The target is a DUF1579 domain-containing protein from Pseudomonadota.

Target sequence: MLDDSMIDADTPRFDPVPTLPGTPTPGRPGDFGFLDGQWRIRHLKRRGETWDRFDGEARCWSILGGVGHIEELMIPARDFNGLGLRMLDVAQRQWSDHWVNAKSGVVTTPGQTGSFENGAGLFASTYEEQGKTMHAMGIWDRIAPGQCRWRQVYSTDAGKTWAHDWVMHWRRAG

Starting binder: MDEAERLLEALDFPRQNPFAAFGGRSFEDVMDILKRLYRRYRSQSDPESREKARQAKRVIKNLLILNALRQQ

Folding the sequences together gives this model.
């Protein structure tokens, strides 16, 4: 019972963030195929010391024979649309995960890199601002045919501790 | 939508890089822009402005948390 059982609590608690593997599993075409289809999503987004809760949806599909993958995220309650674009560097066997907000149309670069291992997908990046480093991760876990979870987490101590920022509980819509 | 409003929208749901929408502005400059937007929306009583004020307030709060994490 170590899950998001406190989804409706004023202060939700989440499982610990997994440790990045020392040697990542090489990516394969189709690694994102579990996302193909239509989804309903319950969102929890951190807003300072409180959590914003809202519903949304997504459509996902594989492209280029599984070398690419598209997520279209729709949150009508917040006037938000976004696109996740994942591309496998076939030579390096490494996924790069990019994001596009509809309000800008600009693809994030560099993307987050990572792999799926032991039923979880960990995709990491670092960002520099005013000489400070922030580590970021997008995590796919609790992956099953009808459900999965995505988490966004940040660290300012090189991954020793992580703060949850955004959690999505995906349930297949049909 | 003016540039300040585009900034608000981009910062409301940052995915991956939370600082990408800063466009070279300092944290203080971004915060000043958002606080001005908050005050503008809060001074208006229509439902859309109330929603925008709530949006601005939550973005400001989230940026304060991220900045505190950055200072550690």
């Amino acid at each position: 019972m170590l899950d998001d059982s406190m989804i409706d609590a004023d202060t939700p608690r989440f499982d610990p963030v997994p440790t990045l593997p020392g040697t990542p599993t090489p990516g394969r075409p189709g690694d994102f195929g579990f996302l193909d289809g239509q989804w309903r999503i319950r969102h929890l987004k951190r807003r300072g010391e409180t959590w914003d809760r809202f519903d949304g949806e997504a459509r996902c599909w594989s492209i280029l024979g599984g070398v690419g993958h598209i997520e279209e995220l729709m949150i009508p309650a917040r006037d938000f649309n976004g696109l996740g674009l994942r591309m496998l560097d076939v030579a390096q066997r490494q996924w790069s995960d990019h994001w596009v907000n509809a309000k800008s149309g600009v693809v994030t670069t560099p993307g987050q890199t990572g792999s799926f291992e032991n039923g979880a997908g960990l995709f990491a990046s670092t960002y520099e601002e005013q000489g400070k480093t922030m580590h970021a991760m997008g995590i796919w876990d609790r992956i099953a045919p009808g459900q999965c979870r995505w988490r966004q987490v940040y660290s300012t101590d090189a991954g020793k501790t992580w703060a949850h920022d955004w959690v999505m509980h995906w349930r297949r819509a049909g | 939508m003016d540039e300040a409003e585009r900034l608000l929208e981009a910062l409301d749901f940052p995915r991956q890089n939370p600082f990408a929408a800063f466009g070279g502005r300092s944290f203080e400059d971004v915060m000043d822009i958002l606080k001005r937007l908050y005050r503008r929306y809060r001074s208006q009583s229509d439902p859309e402005s109330r929603e925008k004020a709530r949006q601005a307030k939550r973005v400001i709060k989230n940026l304060l948390i991220l900045n505190a994490l950055r200072q550690q």

All structures and binding outcomes here are computed predictions, and none comes from an assay.

Round 1 changes binder Asn17 to Ile, which is predicted to weaken binding. The loop asparagine rests against target Tyr127 and forms a backbone hydrogen bond with it. With isoleucine the binder has no reliable placement, perhaps because a branched side chain restricts the loop's shape. Asn17 stays.

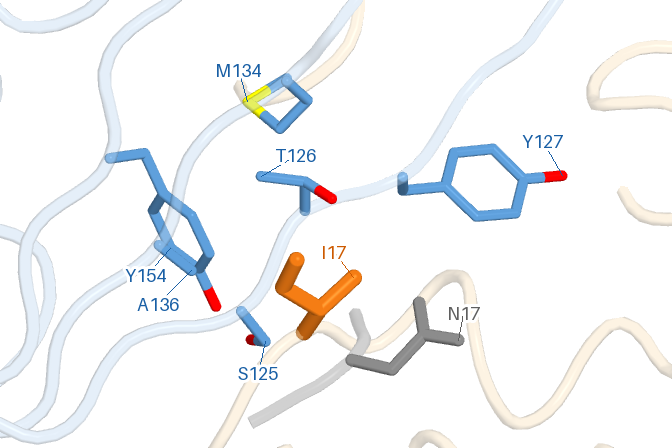
Asn17 to Ile near target Tyr127, Met134 and Tyr154, with the old side chain gray, the new one orange and target residues blue. Dashes in these pictures mark polar contacts in a single prediction; the discussion ignores those that don't recur across predictions.

Round 2 changes Pro14 to Ser in the same loop, and predicted binding is essentially unchanged. Either residue hydrogen-bonds to target Gln152 through its backbone, a contact that does not require the proline ring. The starting design remains the incumbent.

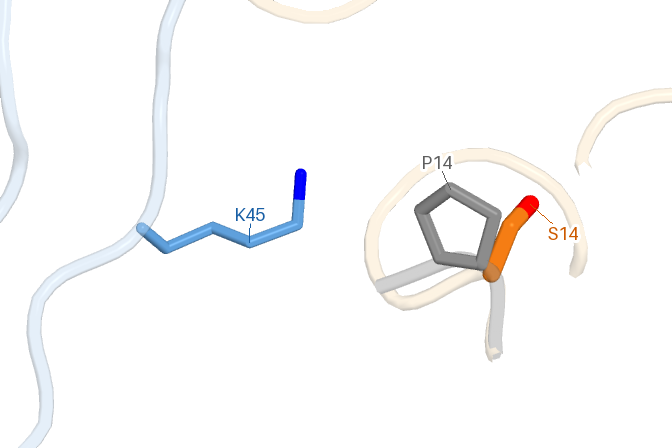
Pro14 to Ser, with target Lys45.

In round 3, Ser26 to Gln makes no clear difference to the prediction. This loop position only grazes target Gln130, even with the longer side chain. Binder Asn17 loses its hydrogen bond to target Tyr127 at no evident cost. The change is not kept.

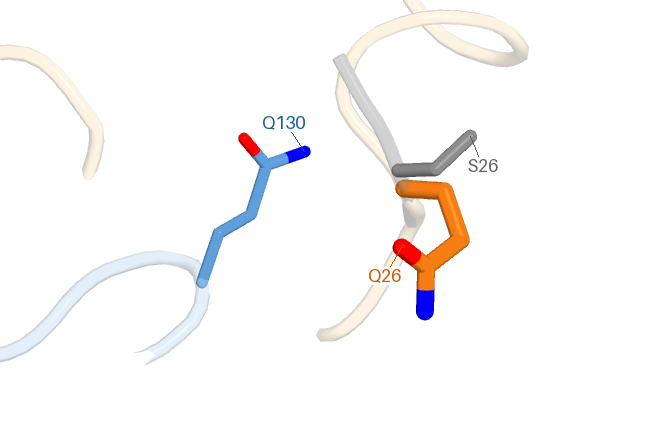
Ser26 to Gln beside target Gln130.

Round 4 shortens Glu9 to Asp in the first helix and comes out far ahead in the prediction. Both acids lie against target Lys103 and form a salt bridge with it, and aspartate also sits near the like charge of target Asp79. The shorter chain may hold the salt bridge more rigidly, but the contacts do not explain so large a gain. This design becomes the incumbent.

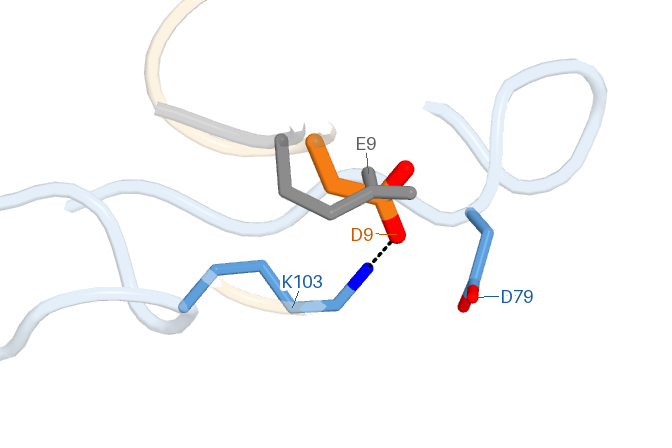
Glu9 to Asp, with target Asp79 and Lys103.

Round 5 changes the neighboring Ala10 to Glu, which is computed to be favorable. Alanine only brushes target Asn101, Lys103 and Ser104, while glutamate settles against Ser104. A second acid plausibly suits this polar, lysine-bearing patch. Binder Arg58 also gains contact with target Arg78, and binder Arg70 a backbone hydrogen bond to target Lys132. Glu10 is carried forward.

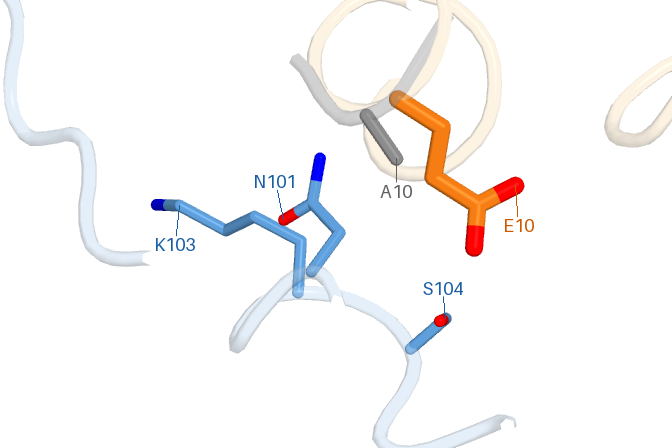
Ala10 to Glu, with target Asn101, Lys103 and Ser104.

Gln16 to Pro, in round 6, comes out behind in the prediction. The loop glutamine hydrogen-bonds to target Thr108, Gln152 and the backbone of Asp97. Proline gives these up, lying against target Thr108 and Gln112 and making a backbone hydrogen bond to Tyr154. Binder Arg15 also loses its salt bridge to target Glu71. The lost polar contacts may account for the setback, and the incumbent stands.

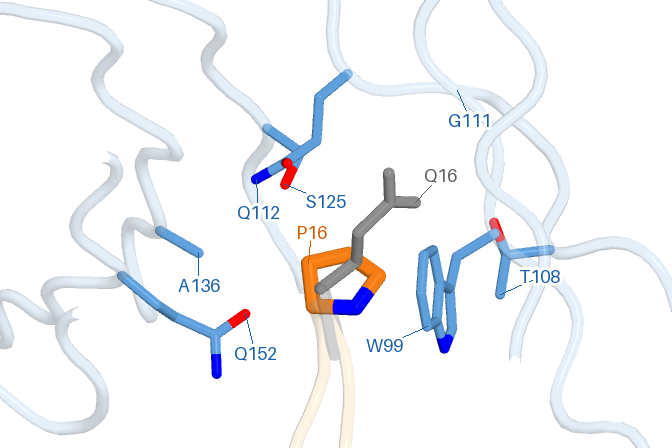
Gln16 to Pro, with target Trp99, Thr108, Gln112 and Gln152.

Round 7 changes Arg54 to Glu in the fourth helix, with a neutral computed effect. Neither residue has a lasting contact with the target, which probably explains why charge reversal is tolerated. Binder Arg70 loses a salt bridge to target Glu129 without apparent penalty. The change is set aside.

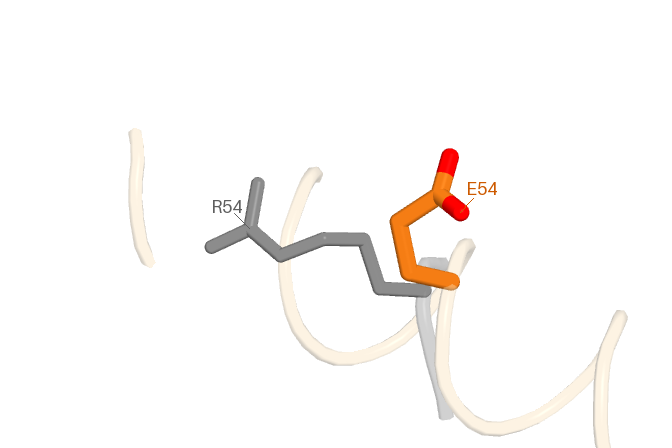
Arg54 to Glu, with no target residue near enough to draw.

Round 8 combines Asp9 to Leu, Phe13 to Leu, Arg15 to Ala and Gln16 to Glu, and is predicted to weaken binding greatly. No dependable pose emerges. The set removes the acid paired with target Lys103, the ring against target Phe54, Phe80 and Trp166, and the arginine lying on the target's tryptophans, while adding a charge near target Asp97. No single change can be blamed, and none is kept.

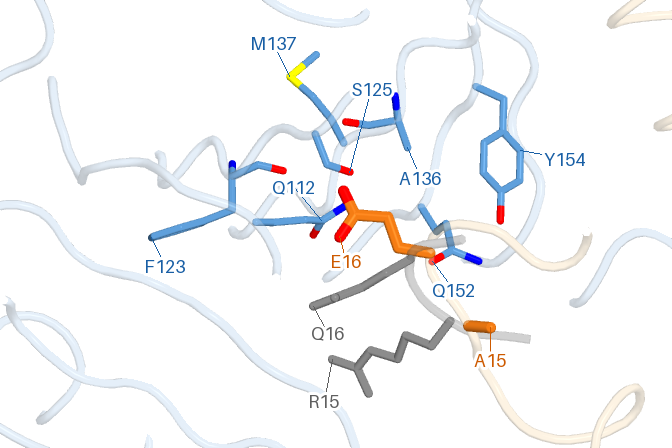
Gln16 to Glu and Arg15 to Ala, overlaid on the incumbent's pose near target Gln112, Gln152 and Tyr154.

Round 9 changes only Arg15, to Gly, and is computed to be strongly unfavorable. Arginine lies against target Trp99, Trp150 and Trp166 and pairs with Glu71, despite the nearby positive Arg86. Glycine offers just a backbone hydrogen bond to target Tyr154, and binder Pro14 and Gln16 both let go of target Gln152. A long cationic side chain suits aromatic faces, so its removal probably empties the pocket and loosens the loop. Arg15 stays.

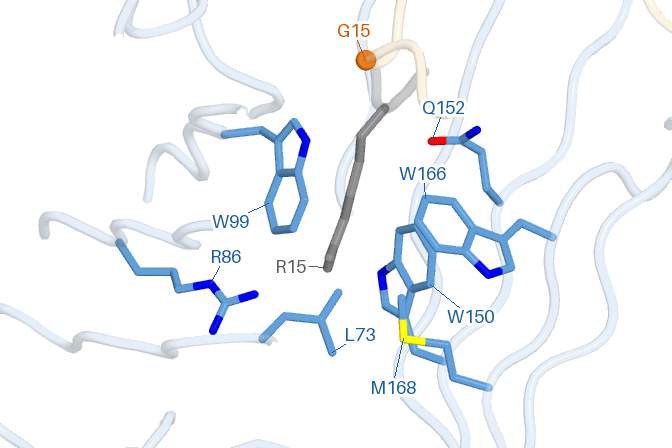
Arg15 to Gly, with target Arg86, Trp99, Trp150 and Trp166.

In round 10, Leu69 to Val comes out level in the prediction. Near the end of the fourth helix, leucine's backbone hydrogen bond to target Thr156 gives way to valine packing against Thr156 and Met134. Binder Gln72 gains a hydrogen bond to that threonine, while binder Arg70 loses its bond to target Lys132. The exchanges seem to cancel, and Leu69 stays.

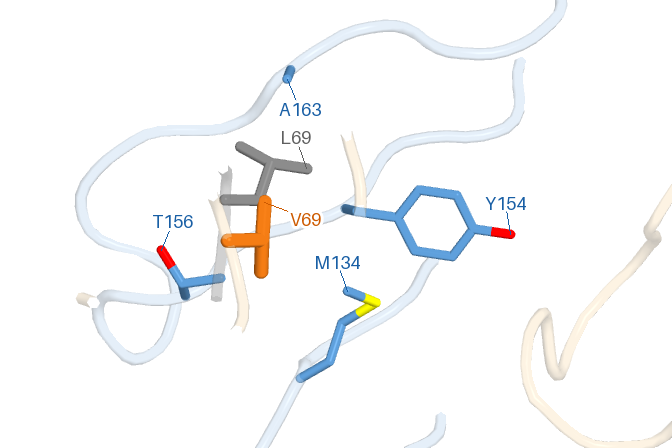
Leu69 to Val, with target Met134, Tyr154, Thr156 and Ala163.

Round 11 changes Pro14 to Ala and is predicted to weaken binding. The backbone hydrogen bond to target Gln152 survives, and binder Met1 and Arg6 even gain contact with target Lys103. The contacts do not explain the loss, nor does the missing ring alone, since serine is tolerated. Proline is retained.

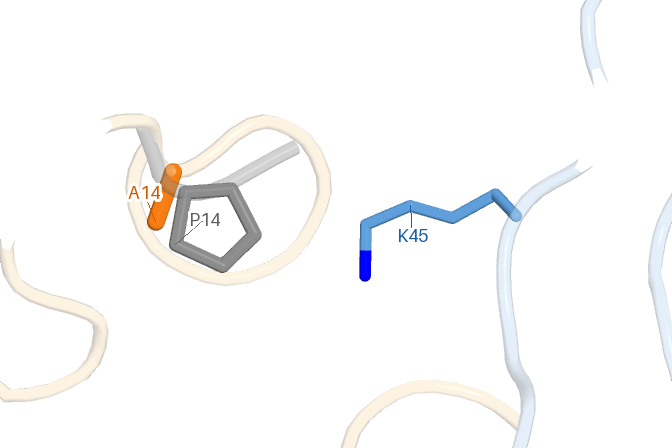
Pro14 to Ala, with target Lys45.

Round 12 brings together Arg6 to Asp, Asp9 to Ala, Phe13 to Tyr and Gln71 to Arg, and falls far behind in the prediction. Positions 6 and 71 remain marginal to the interface. Tyrosine keeps phenylalanine's contacts and adds a hydrogen bond to target Arg47. Alanine cannot form the salt bridge to target Lys103, and binder Glu10 leaves target Ser104. Disruption of that patch is a plausible cause, though it is not isolated. The incumbent holds.

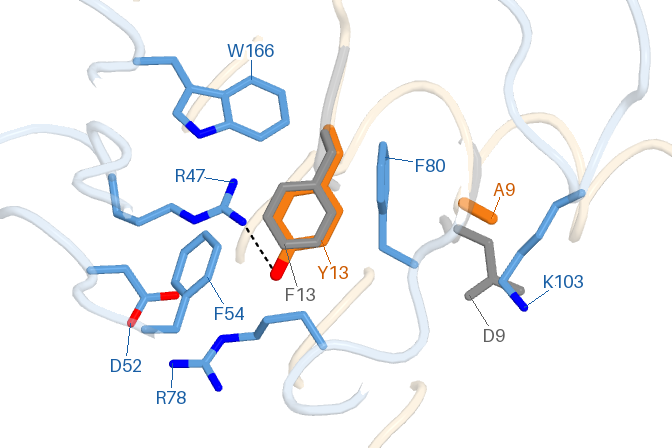
Phe13 to Tyr and Asp9 to Ala, with target Arg47, Phe54, Phe80, Lys103 and Trp166.

For round 13, Phe13 to His, Pro14 to Glu, Arg58 to Leu and Ile65 to Leu are together computed to be very unfavorable. Histidine keeps target Phe80 and Trp166 and gains a backbone hydrogen bond to Trp99, but loses Phe54 and Arg78. Leu58 also drops target Arg78, while positions 14 and 65 keep their contacts. The smaller, more polar ring may fill the aromatic pocket poorly, although any of the changes could contribute. All are discarded.

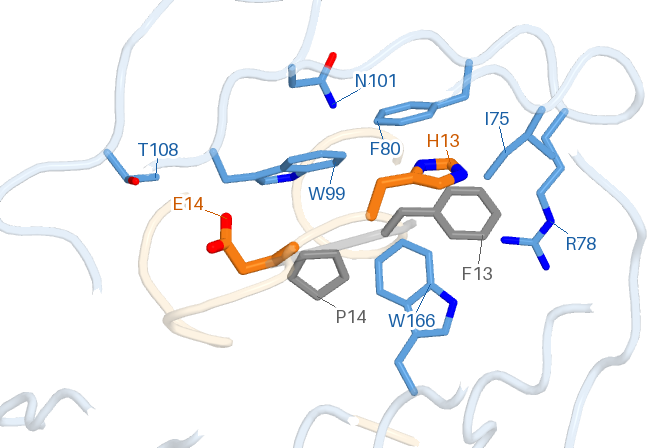
Phe13 to His and Pro14 to Glu, with target Arg78, Phe80, Trp99 and Trp166.

Round 14 combines Gln16 to Pro, Ala21 to Met, Arg54 to Glu and Ile65 to Trp, and is predicted to strengthen binding. In the fourth helix, tryptophan keeps isoleucine's contacts with target Arg46 and Gly48 and extends to Tyr154 and Ala163. Binder Asn62 and Phe19 gain hydrogen bonds to target Arg46 and Tyr127, respectively. Positions 21 and 54 stay clear of the target. Pro16 again sheds glutamine's hydrogen bonds, and binder Arg15 loses target Glu71.

Because proline alone is unfavorable and Glu54 alone is neutral, the larger residue at 65 is a candidate for the gain, but no variant isolates it. The whole set enters the incumbent.

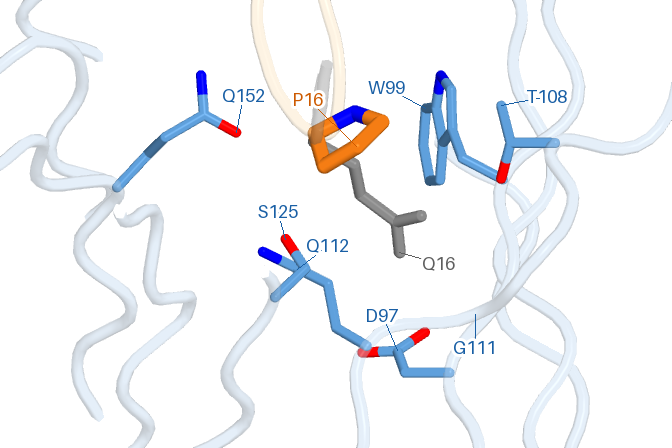
Gln16 to Pro, with target Asp97, Thr108, Gln112 and Gln152.

Asp12 to Glu, in round 15, leaves predicted binding about where it is. Both acids at this first-helix position form a salt bridge and a backbone hydrogen bond with target Arg47, suggesting that either length fits. Asp12 stays.

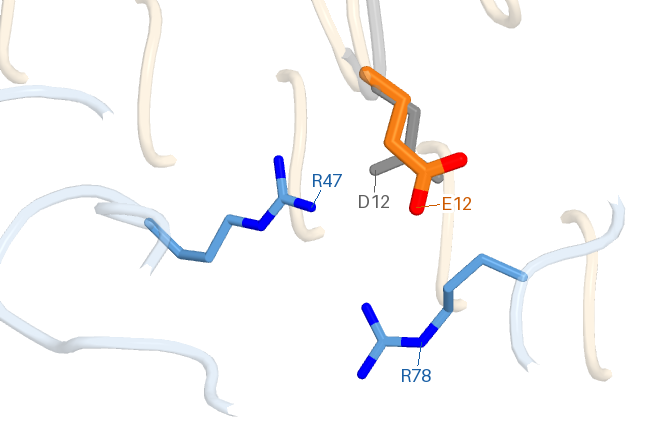
Asp12 to Glu, with target Arg47 and Arg78.

Round 16 joins Asp12 to Glu with Phe13 to Glu, Arg15 to His and Ser26 to Ala, and is predicted to weaken binding sharply. The binder shifts position. Glu13 only skims target Phe80 and Trp166, His15 leaves the tryptophans for target Thr108, and the salt bridges to target Arg47 and Lys103 disappear. Since Glu12 is tolerated alone and position 26 is peripheral, the changes at 13 and 15 are the likelier causes. None is kept.

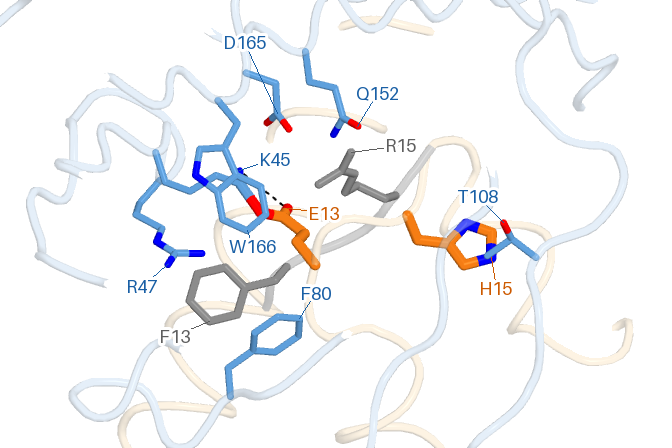
Phe13 to Glu and Arg15 to His, with target Arg47, Phe80, Thr108 and Trp166.

Round 17 changes Phe27 to Asn in the third helix and comes out far behind in the prediction. Phenylalanine has only glancing contact with target Glu129 and Gln130, whereas asparagine hydrogen-bonds to Glu129. However, binder Phe19 loses its hold on target Tyr127, Glu129 and Met134. Phe27 may therefore support the binder's own structure and help position Phe19. It is retained.

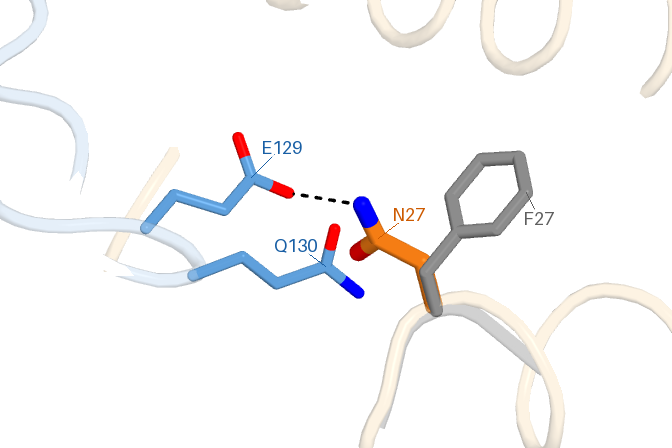
Phe27 to Asn, with target Glu129 and Gln130.

In round 18, Trp65 to Phe is computed to be roughly neutral. The smaller ring keeps target Arg46 and Gly48 but no longer reaches Tyr154 or Ala163. Those extra contacts thus appear dispensable and are unlikely to explain round 14 by themselves. Trp65 stays.

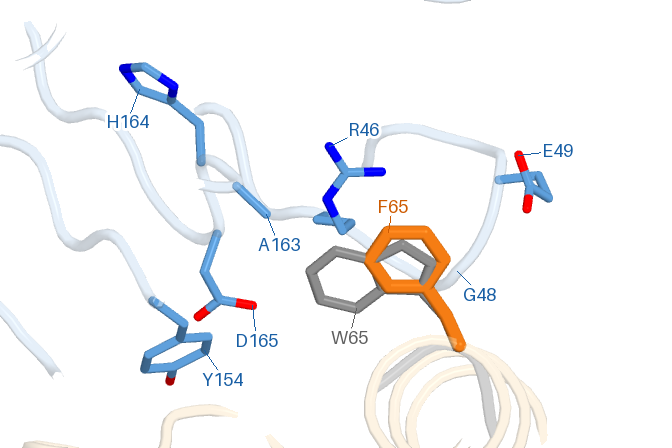
Trp65 to Phe, with target Arg46, Gly48, Tyr154 and Ala163.

The best design overall is the incumbent from round 14, which comes out far ahead of the start in the prediction and has a confidently modelled interface. It carries Asp9, Glu10, Pro16, Met21, Glu54 and Trp65.

Final binder: MDEAERLLDELDFPRPNPFAMFGGRSFEDVMDILKRLYRRYRSQSDPESREKAEQAKRVIKNLLWLNALRQQ

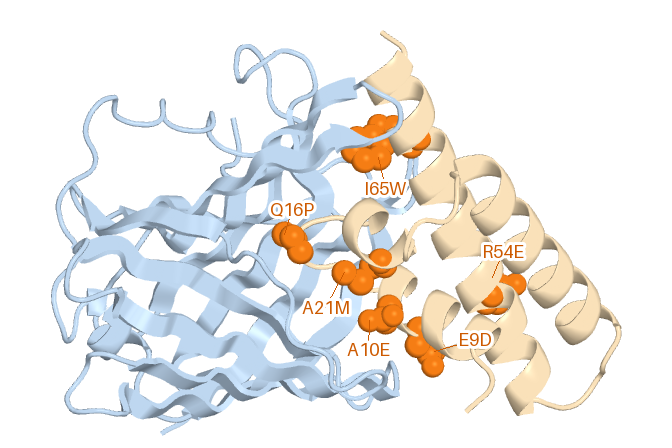
The final complex, with the target pale blue, the binder pale orange and side chains that differ from the start as orange spheres.

The predictions favor a binder whose loop fills the target's aromatic surface, with Phe13 against target Phe54, Phe80 and Trp166, and Arg15 against target Trp99, Trp150 and Trp166. Arginine's packing seems to matter more than its salt bridge. On the first helix they favor acids: aspartate at 9 for target Lys103, glutamate at 10, and either acid at 12 for target Arg47. Binder Phe19 and Leu66 supply hydrophobic contact around target Met134, and either tryptophan or phenylalanine serves at 65, beside target Arg46 and Gly48.

Binder positions 26, 54 and 69 tolerate the substitutions tried. The predictions disfavor stripping the side chain from Arg15, placing alanine at 14 or isoleucine at 17, introducing Pro16 on its own, and trading Phe27 for asparagine, even though that trade adds a hydrogen bond.